Side-chain replacements in a minibinder against a MOSC domain-containing protein

The target is a MOSC domain-containing protein: MRVTGGGNEAIMRTTEIMVEGVYIADTPSTFITRRVGEIDIKLGGIPGDRHFGLLRKADSRQRIYPRGTMIANRRQISIVSVEECTLIAEKLGIPEVCPEWLGANVLVSGLEGFTLLPQGVRLIVPGRVGLICEGENLPCKGPGDVIEQESGIVGTGSRFVRAAKQCRGIVCSVEQEGLLYAGDKLTVVYP

The starting minibinder is: DPLNEAFIAFLRALFATFKAAGLPLAEYRAARRKAVRAVRRQRQELNGEEPAPEDLKDDSDDD

Predicted structure:
């Protein structure tokens, strides 16, 4: 694989982003994540996380398969960005949107338009861990309800889907197992 | 909604105060949670309703 910086589109190009936090959803009653110091990324995702598994049941997000069909799990890790959480908060009129409320496993910073990363982009710590961007994590009602409850502002729940369109983060599958820490640098590798 | 507008202003002021004082973000979030519970309780009382349990349902992020 050839890795280049500075946006040469004829061949693979790269940029760097920072991991601001890592999180796990290991409470059975909720998708809300909690901050940790490190996550242990295996080929099924994060052991103990609610989305951990090599397979998952197809739902409304995989419409080409009947509901309940066992398919490869491409939603193992949820990543959001500081910039996009800030944008959602601004659109909703509240001081902040916490990544935990969005069920995020990784919070990153340093790339505008993070949600728009194309499917197939790699997010790596070279030689240690590798993730495949599987595309936009489409906004839905669940995180909107959490934001309304956590913010105390009536009406934010109904406004979330529109506010978060194209800024709600991405879902990833795991390509290389490894540890990821808050403070790590991720290399974004474009195909 | 006038209560929403007042509470938004309050939360912005609260956030700014904790930031200016150099206080940890976790302390702001704890104070926010307490204020949110109070506002929710007041809305229920003003509407003549009994307090209802809040339920954080796992929705579309479940799958």
């Amino acid at each position: 694989m050839r890795v280049t910086g500075g946006g040469n589109e004829a061949i693979m190009r790269t940029t760097e982003i920072m991991v601001e936090g890592v999180y796990i959803a290991d409470t059975p009653s909720t998708f809300i994540t909690r901050r940790v110091g490190e996550i242990d990324i295996k080929l099924g995702g994060i052991p103990g996380d609610r989305h951990f598994g090599l397979l998952r049941k197809a739902d409304s997000r995989q419409r080409i398969y009947p509901r309940g069909t066992m398919i490869a799990n491409r939603r193992q890790i949820s990543i959001v960005s500081v910039e996009e959480c800030t944008l959602i908060a601004e659109k909703l009129g509240i001081p902040e949107v916490c990544p935990e409320w969005l069920g995020a496993n990784v919070l990153v910073s340093g790339l505008e338009g993070f949600t728009l990363l194309p499917q197939g982009v790699r997010l790596i710590v070279p030689g240690r861990v590798g993730l495949i961007c599987e595309g936009e994590n489409l906004p839905c009602k669940g995180p909107g309800d959490v934001i309304e409850q956590e913010s105390g502002i009536v009406g934010t729940g109904s406004r979330f889907v529109r506010a978060a369109k194209q800024c709600r983060g991405i879902v990833c599958s795991v390509e290389q197992e490894g540890l990821l820490y808050a403070g790590d640098k991720l290399t974004v590798v474009y195909p | 909604d006038p209560l929403n507008e007042a509470f938004i202003a309050f939360l912005r002021a609260l956030f700014a105060t904790f930031k200016a004082a150099g206080l940890p973000l976790a302390e702001y979030r704890a104070a926010r949670r307490k204020a949110v519970r109070a506002v929710r309780r007041q809305r229920q009382e003003l509407n003549g309703e009994e307090p209802a349990p809040e339920d954080l349902k796992d929705d579309s992020d479940d799958d």

Every structure and every effect on binding here comes from a computer prediction, not a measurement.

What happens when the binder takes lysine in place of Phe15, which rests on the target's Pro95, and arginine in place of Ala30, which has no lasting contact? Predicted binding is far stronger, and this variant becomes the incumbent, the design on which further replacements are made. Lys15 hydrogen-bonds to the Pro95 backbone, Arg30 stays free, and the binder's Phe7 leaves the target's Ile153. The new bond is a plausible cause, but the pairing leaves the credit unsettled.

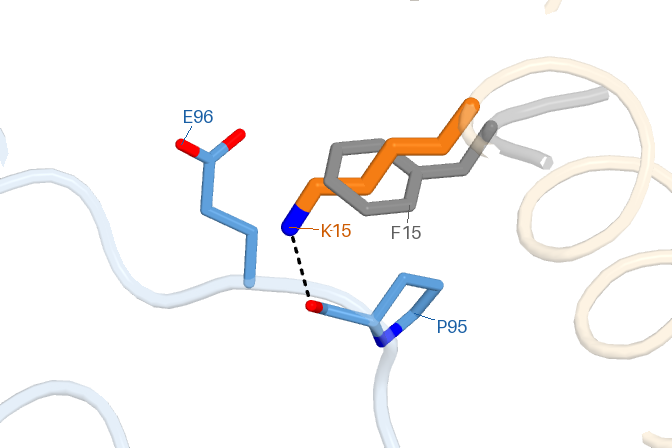
Lysine (orange) in place of the binder's Phe15 (gray), with the target's Pro95 and Glu96 (blue). Each close-up shows one of several predicted models, with close polar atoms joined by dashes; the text follows the consensus of the predictions, so the two can differ.

What about alanine in place of Arg29, which forms a salt bridge with the target's Glu96 and lies against its Cys98? This is expected to reduce affinity greatly. The binder sits differently, with Ala29 against the target's Thr86, so the arginine probably helps fix its orientation.

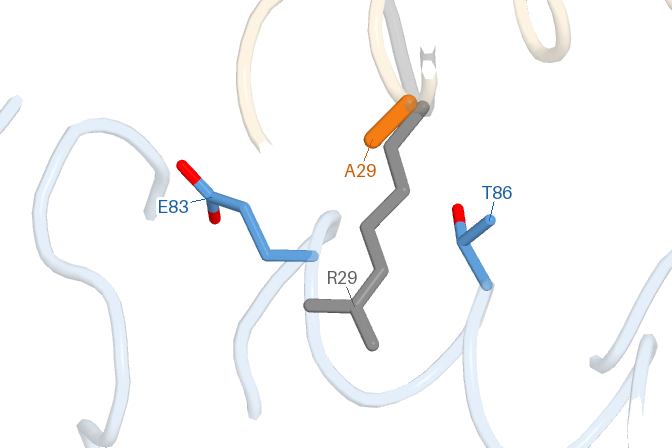
Alanine in place of Arg29, with the earlier binder overlaid on the variant's pose, near the target's Glu83 and Thr86.

Does glutamate in place of Ala26, a second-helix residue with no stable hold on the target, make a difference? Predicted binding is stronger, making this the incumbent. Glu26 has no stable contact either, and although the binder's Arg29 now nestles against the target's Glu96, the contacts do not clearly explain the gain.

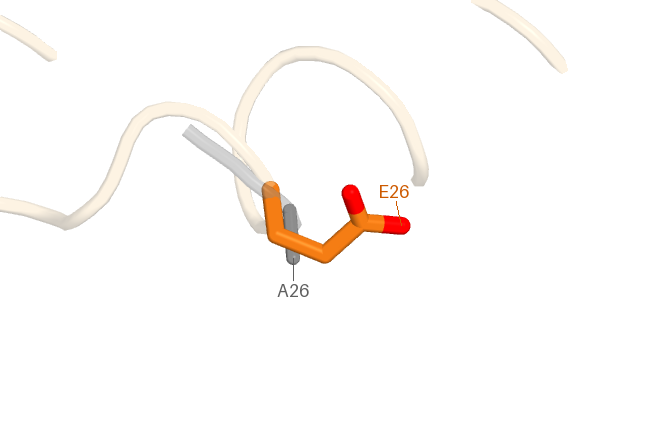
Glutamate in place of Ala26, with no target residue near enough to show.

The binder's Asn4 touches the target's Ile153 and Val154 and hydrogen-bonds to the Val154 backbone, so how does methionine fare in its place? Predicted binding is far weaker, and the binder cannot be placed reliably. Methionine's side chain cannot supply the amide's hydrogen bond, which may be the reason.

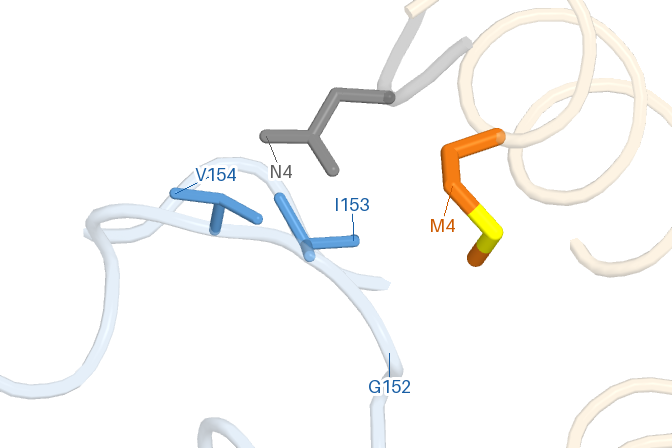
Methionine in place of Asn4, beside the target's Gly152, Ile153 and Val154.

What of glutamine in place of that same Asn4, with asparagine in place of Asp63, a tail residue that only brushes the target? Expected affinity is about the same, and the incumbent stays. Gln4 preserves the contacts of Asn4, while Asn63 hydrogen-bonds to the target's His51 and Asn137, among others. The binder's Phe7 moves from the target's Gly152 to Ile153, and the binder's Arg43 loses the target's Val154. The added tail bonds bring no evident net benefit.

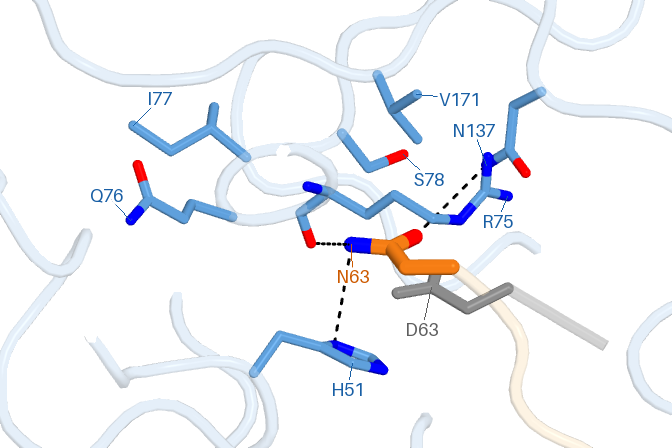
Asparagine in place of Asp63, among target residues including His51, Arg75 and Asn137.

How does valine do in place of Lys15, which bonds to the backbone of the target's Pro95? It is expected to reduce affinity. Val15 finds no lasting partner, presumably because it is short and its side chain cannot donate a hydrogen bond.

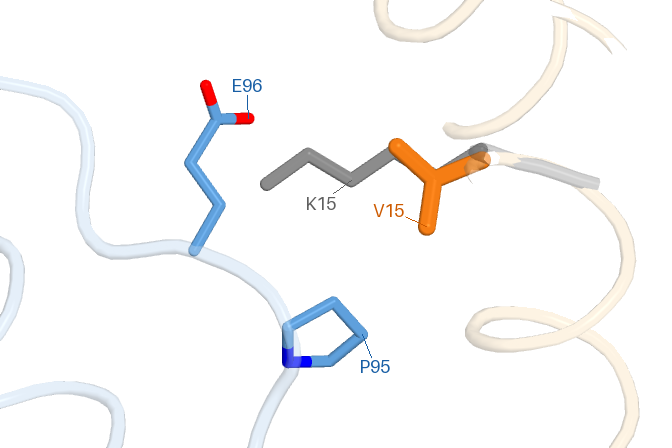
Valine in place of Lys15, near the target's Pro95 and Glu96.

What follows from phenylalanine in place of Arg12, which hydrogen-bonds to the backbone of the target's Gly93 and touches its Pro95? The replacement is expected to enhance affinity and joins the incumbent. The binder shifts, Phe12 lies across the target's Gly93, Ile94 and Pro95, and the binder's Leu11 reaches the target's Ile153. Covering this loop with a broad ring seems to be worth more than the lost bond.

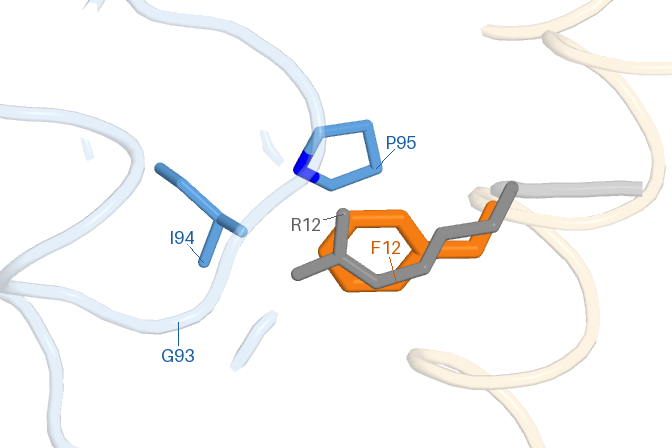
Phenylalanine in place of Arg12, with the target's Gly93, Ile94 and Pro95.

And glutamine in place of Arg29, the partner of the target's Glu96 and Cys98? Predicted binding is weaker. Gln29 only grazes the target's Glu100, and in a shifted pose the binder's Tyr28 hydrogen-bonds to Glu96. Taken with the alanine variant, this suggests that the positive charge matters.

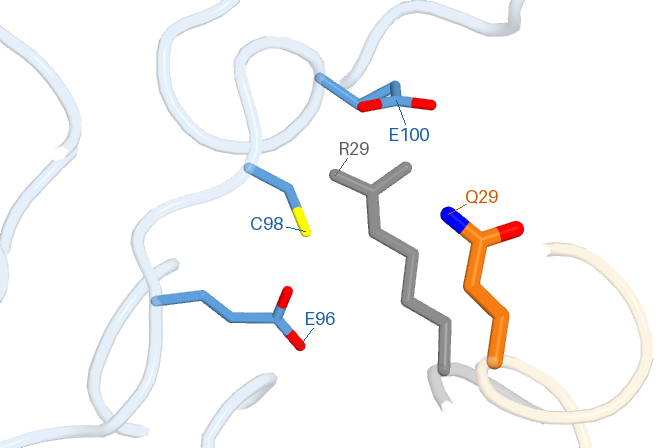
Glutamine in place of Arg29, near the target's Glu96, Cys98 and Glu100.

The binder's Glu54 lies near the target's similarly charged Glu150, so what does aspartate do in its place? Predicted binding hardly changes, and Glu54 stays. The shorter Asp54 just skims the target's Gln149, which suggests that any repulsion from Glu150 costs little.

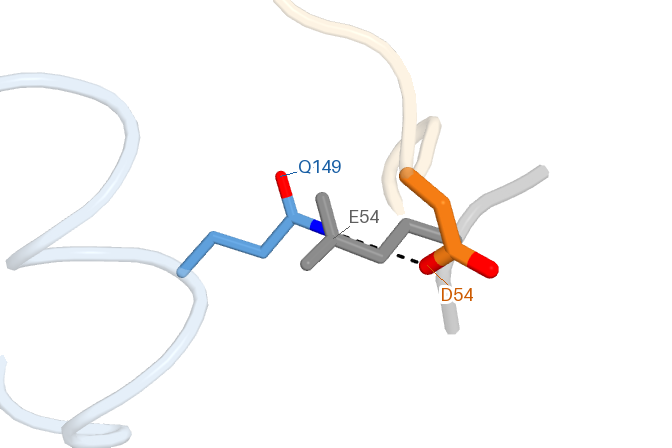
Aspartate in place of Glu54, with the earlier binder overlaid on the variant's pose, near the target's Gln149.

What comes of glutamine in place of Asn4, still bonded to the target's Val154, together with glutamate in place of Lys57, which has no regular partner? Expected affinity stays level, and neither is kept. Gln4 retains the backbone bond and also touches the target's Ile153, while Glu57 remains unengaged. Either amide appears to serve at position 4.

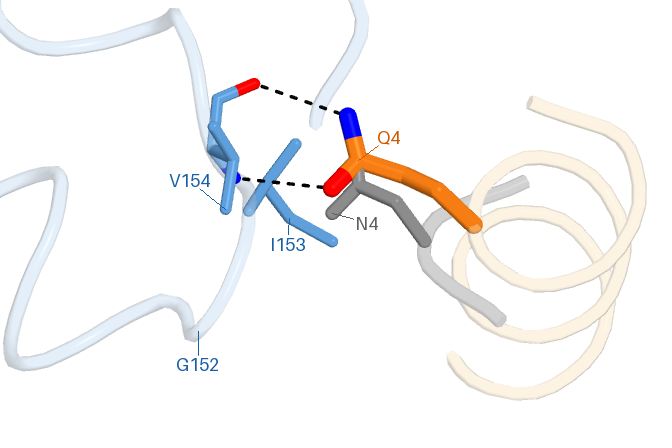
Glutamine in place of Asn4, beside the target's Gly152, Ile153 and Val154.

What if glutamine in place of Asn4 comes instead with leucine in place of Glu45, which lacks a persistent contact? Predicted binding is much the same, so the incumbent stands. The binder moves, but Gln4 still bonds to the target's Val154 and Leu45 finds no partner, which may explain the tie.

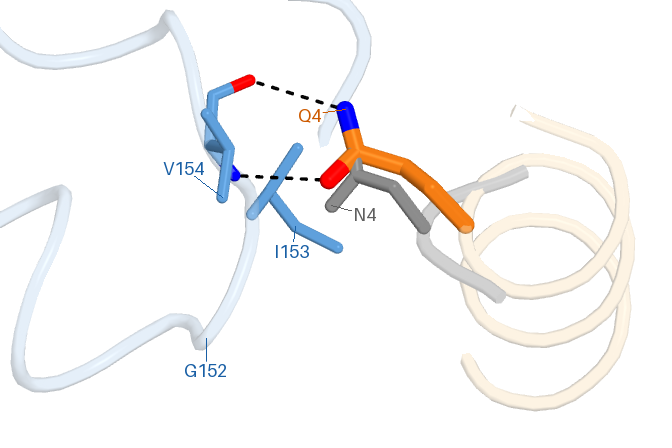
Glutamine in place of Asn4 in this pairing, with the target's Gly152, Ile153 and Val154.

How does threonine fare in place of Val36, which sits against the target's Ser151 and Gly152? No real change in affinity is expected, and valine remains. The similarly shaped Thr36 hydrogen-bonds to the Ser151 backbone, while the binder's Arg32 loses its salt bridge to the target's Glu96. Gain and loss may cancel.

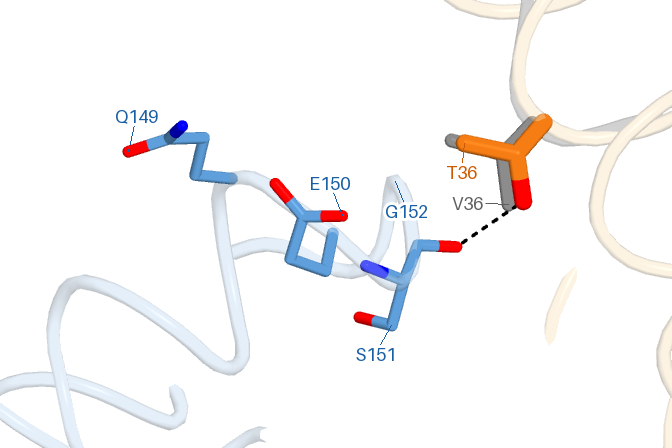
Threonine in place of Val36, with the target's Gln149, Glu150, Ser151 and Gly152.

What happens with threonine in place of both Phe7, which touches the target's Gly152, and Phe12, which covers its Gly93 to Pro95? Together they are expected to reduce affinity. Thr7 meets the target's Ile153, Thr12 scarcely reaches Pro95, and the shifted binder loses its Leu11 contacts, while its Arg29 trades the target's Glu96 for Glu100. Lost nonpolar surface is a likely cause, though the share of each replacement is unknown.

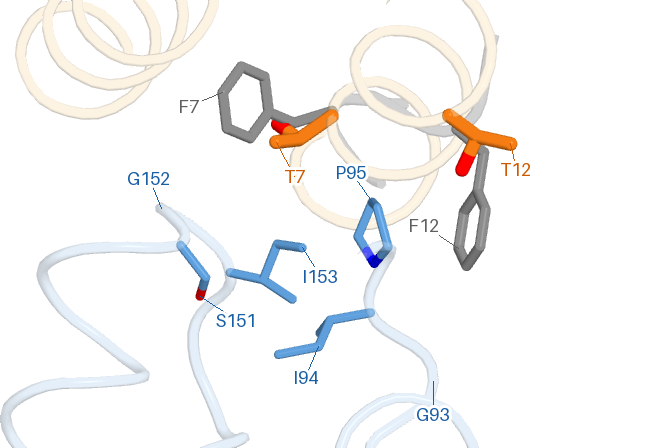
Threonine in place of Phe7 and Phe12, with the target's Gly93 to Pro95 and Ser151 to Ile153.

What about isoleucine alone in place of Phe12, over that same target loop? Predicted binding is weaker. Ile12 touches only the target's Pro95, and the binder's Leu11 parts from the target's Ile153. Hydrophobicity apparently falls short without the ring's breadth.

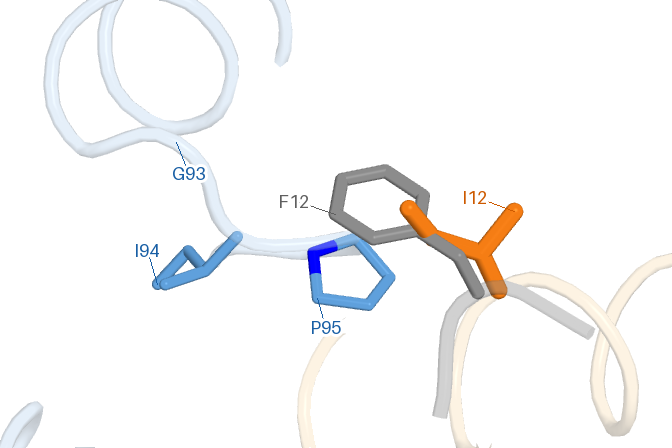
Isoleucine in place of Phe12, with the target's Gly93, Ile94 and Pro95.

How does serine do in place of Asn4, which bonds to and leans on the target's Val154? It is expected to reduce affinity. The binder shifts and Ser4 makes only glancing contact with Val154, so a polar group here probably also needs enough reach.

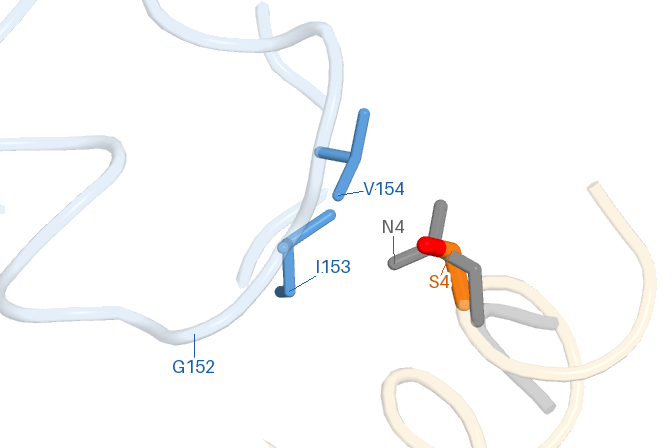
Serine in place of Asn4, beside the target's Gly152, Ile153 and Val154.

And glutamate in place of Lys15, the hydrogen-bond donor to the target's Pro95? Predicted binding is far weaker, and no dependable arrangement of the complex emerges. Glutamate cannot donate that bond and may also repel the target's nearby Glu96, which would explain why it fares worse than valine.

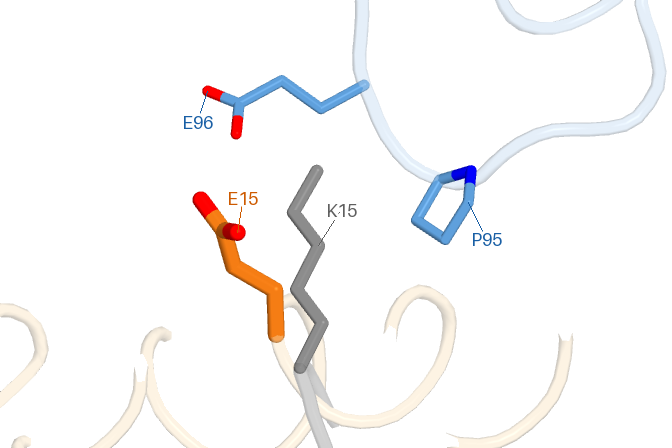
Glutamate in place of Lys15, with the variant overlaid on the earlier pose, near the target's Pro95 and Glu96.

The best design carries Phe12, Lys15, Glu26 and Arg30, and its predicted binding is far stronger than the starting design's, with a confidently modelled interface: DPLNEAFIAFLFALKATFKAAGLPLEEYRRARRKAVRAVRRQRQELNGEEPAPEDLKDDSDDD

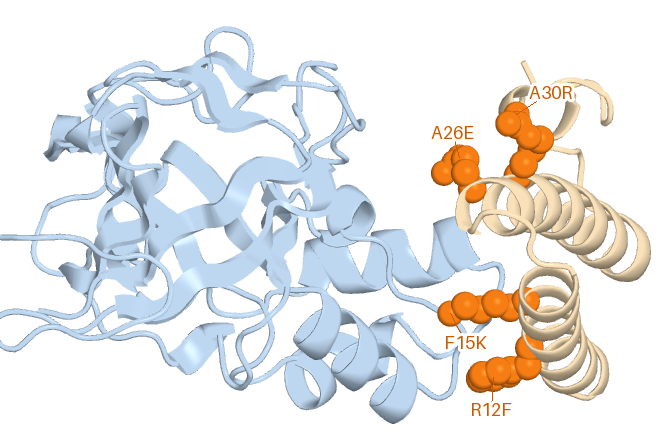
The whole complex, with the target pale blue, the binder pale orange and the side chains that differ from the start as orange spheres.

What, then, does this target want from a binder? Along the target's Gly93 to Pro95, the predictions favor a broad aromatic ring at binder position 12 and a long, positive hydrogen-bond donor at 15. They favor arginine at 29, facing the target's Glu96 alongside the binder's Arg32, and an amide, asparagine or glutamine, at 4 to reach the backbone of the target's Val154. Glutamate at 26 is favored over alanine for unclear reasons.

The binder's Phe7, Ile8, Leu11 and Val36 supply nonpolar contact around the target's Ser151 to Ile153, with threonine tolerated at 36. The binder's Arg40 and Arg43 bond to the target's backbone, though no variant tests them, and the replacements tried in the tail show little effect. The predictions argue against smaller side chains at 12, serine or methionine at 4, neutral residues at 29, and valine or, above all, a negative charge at 15.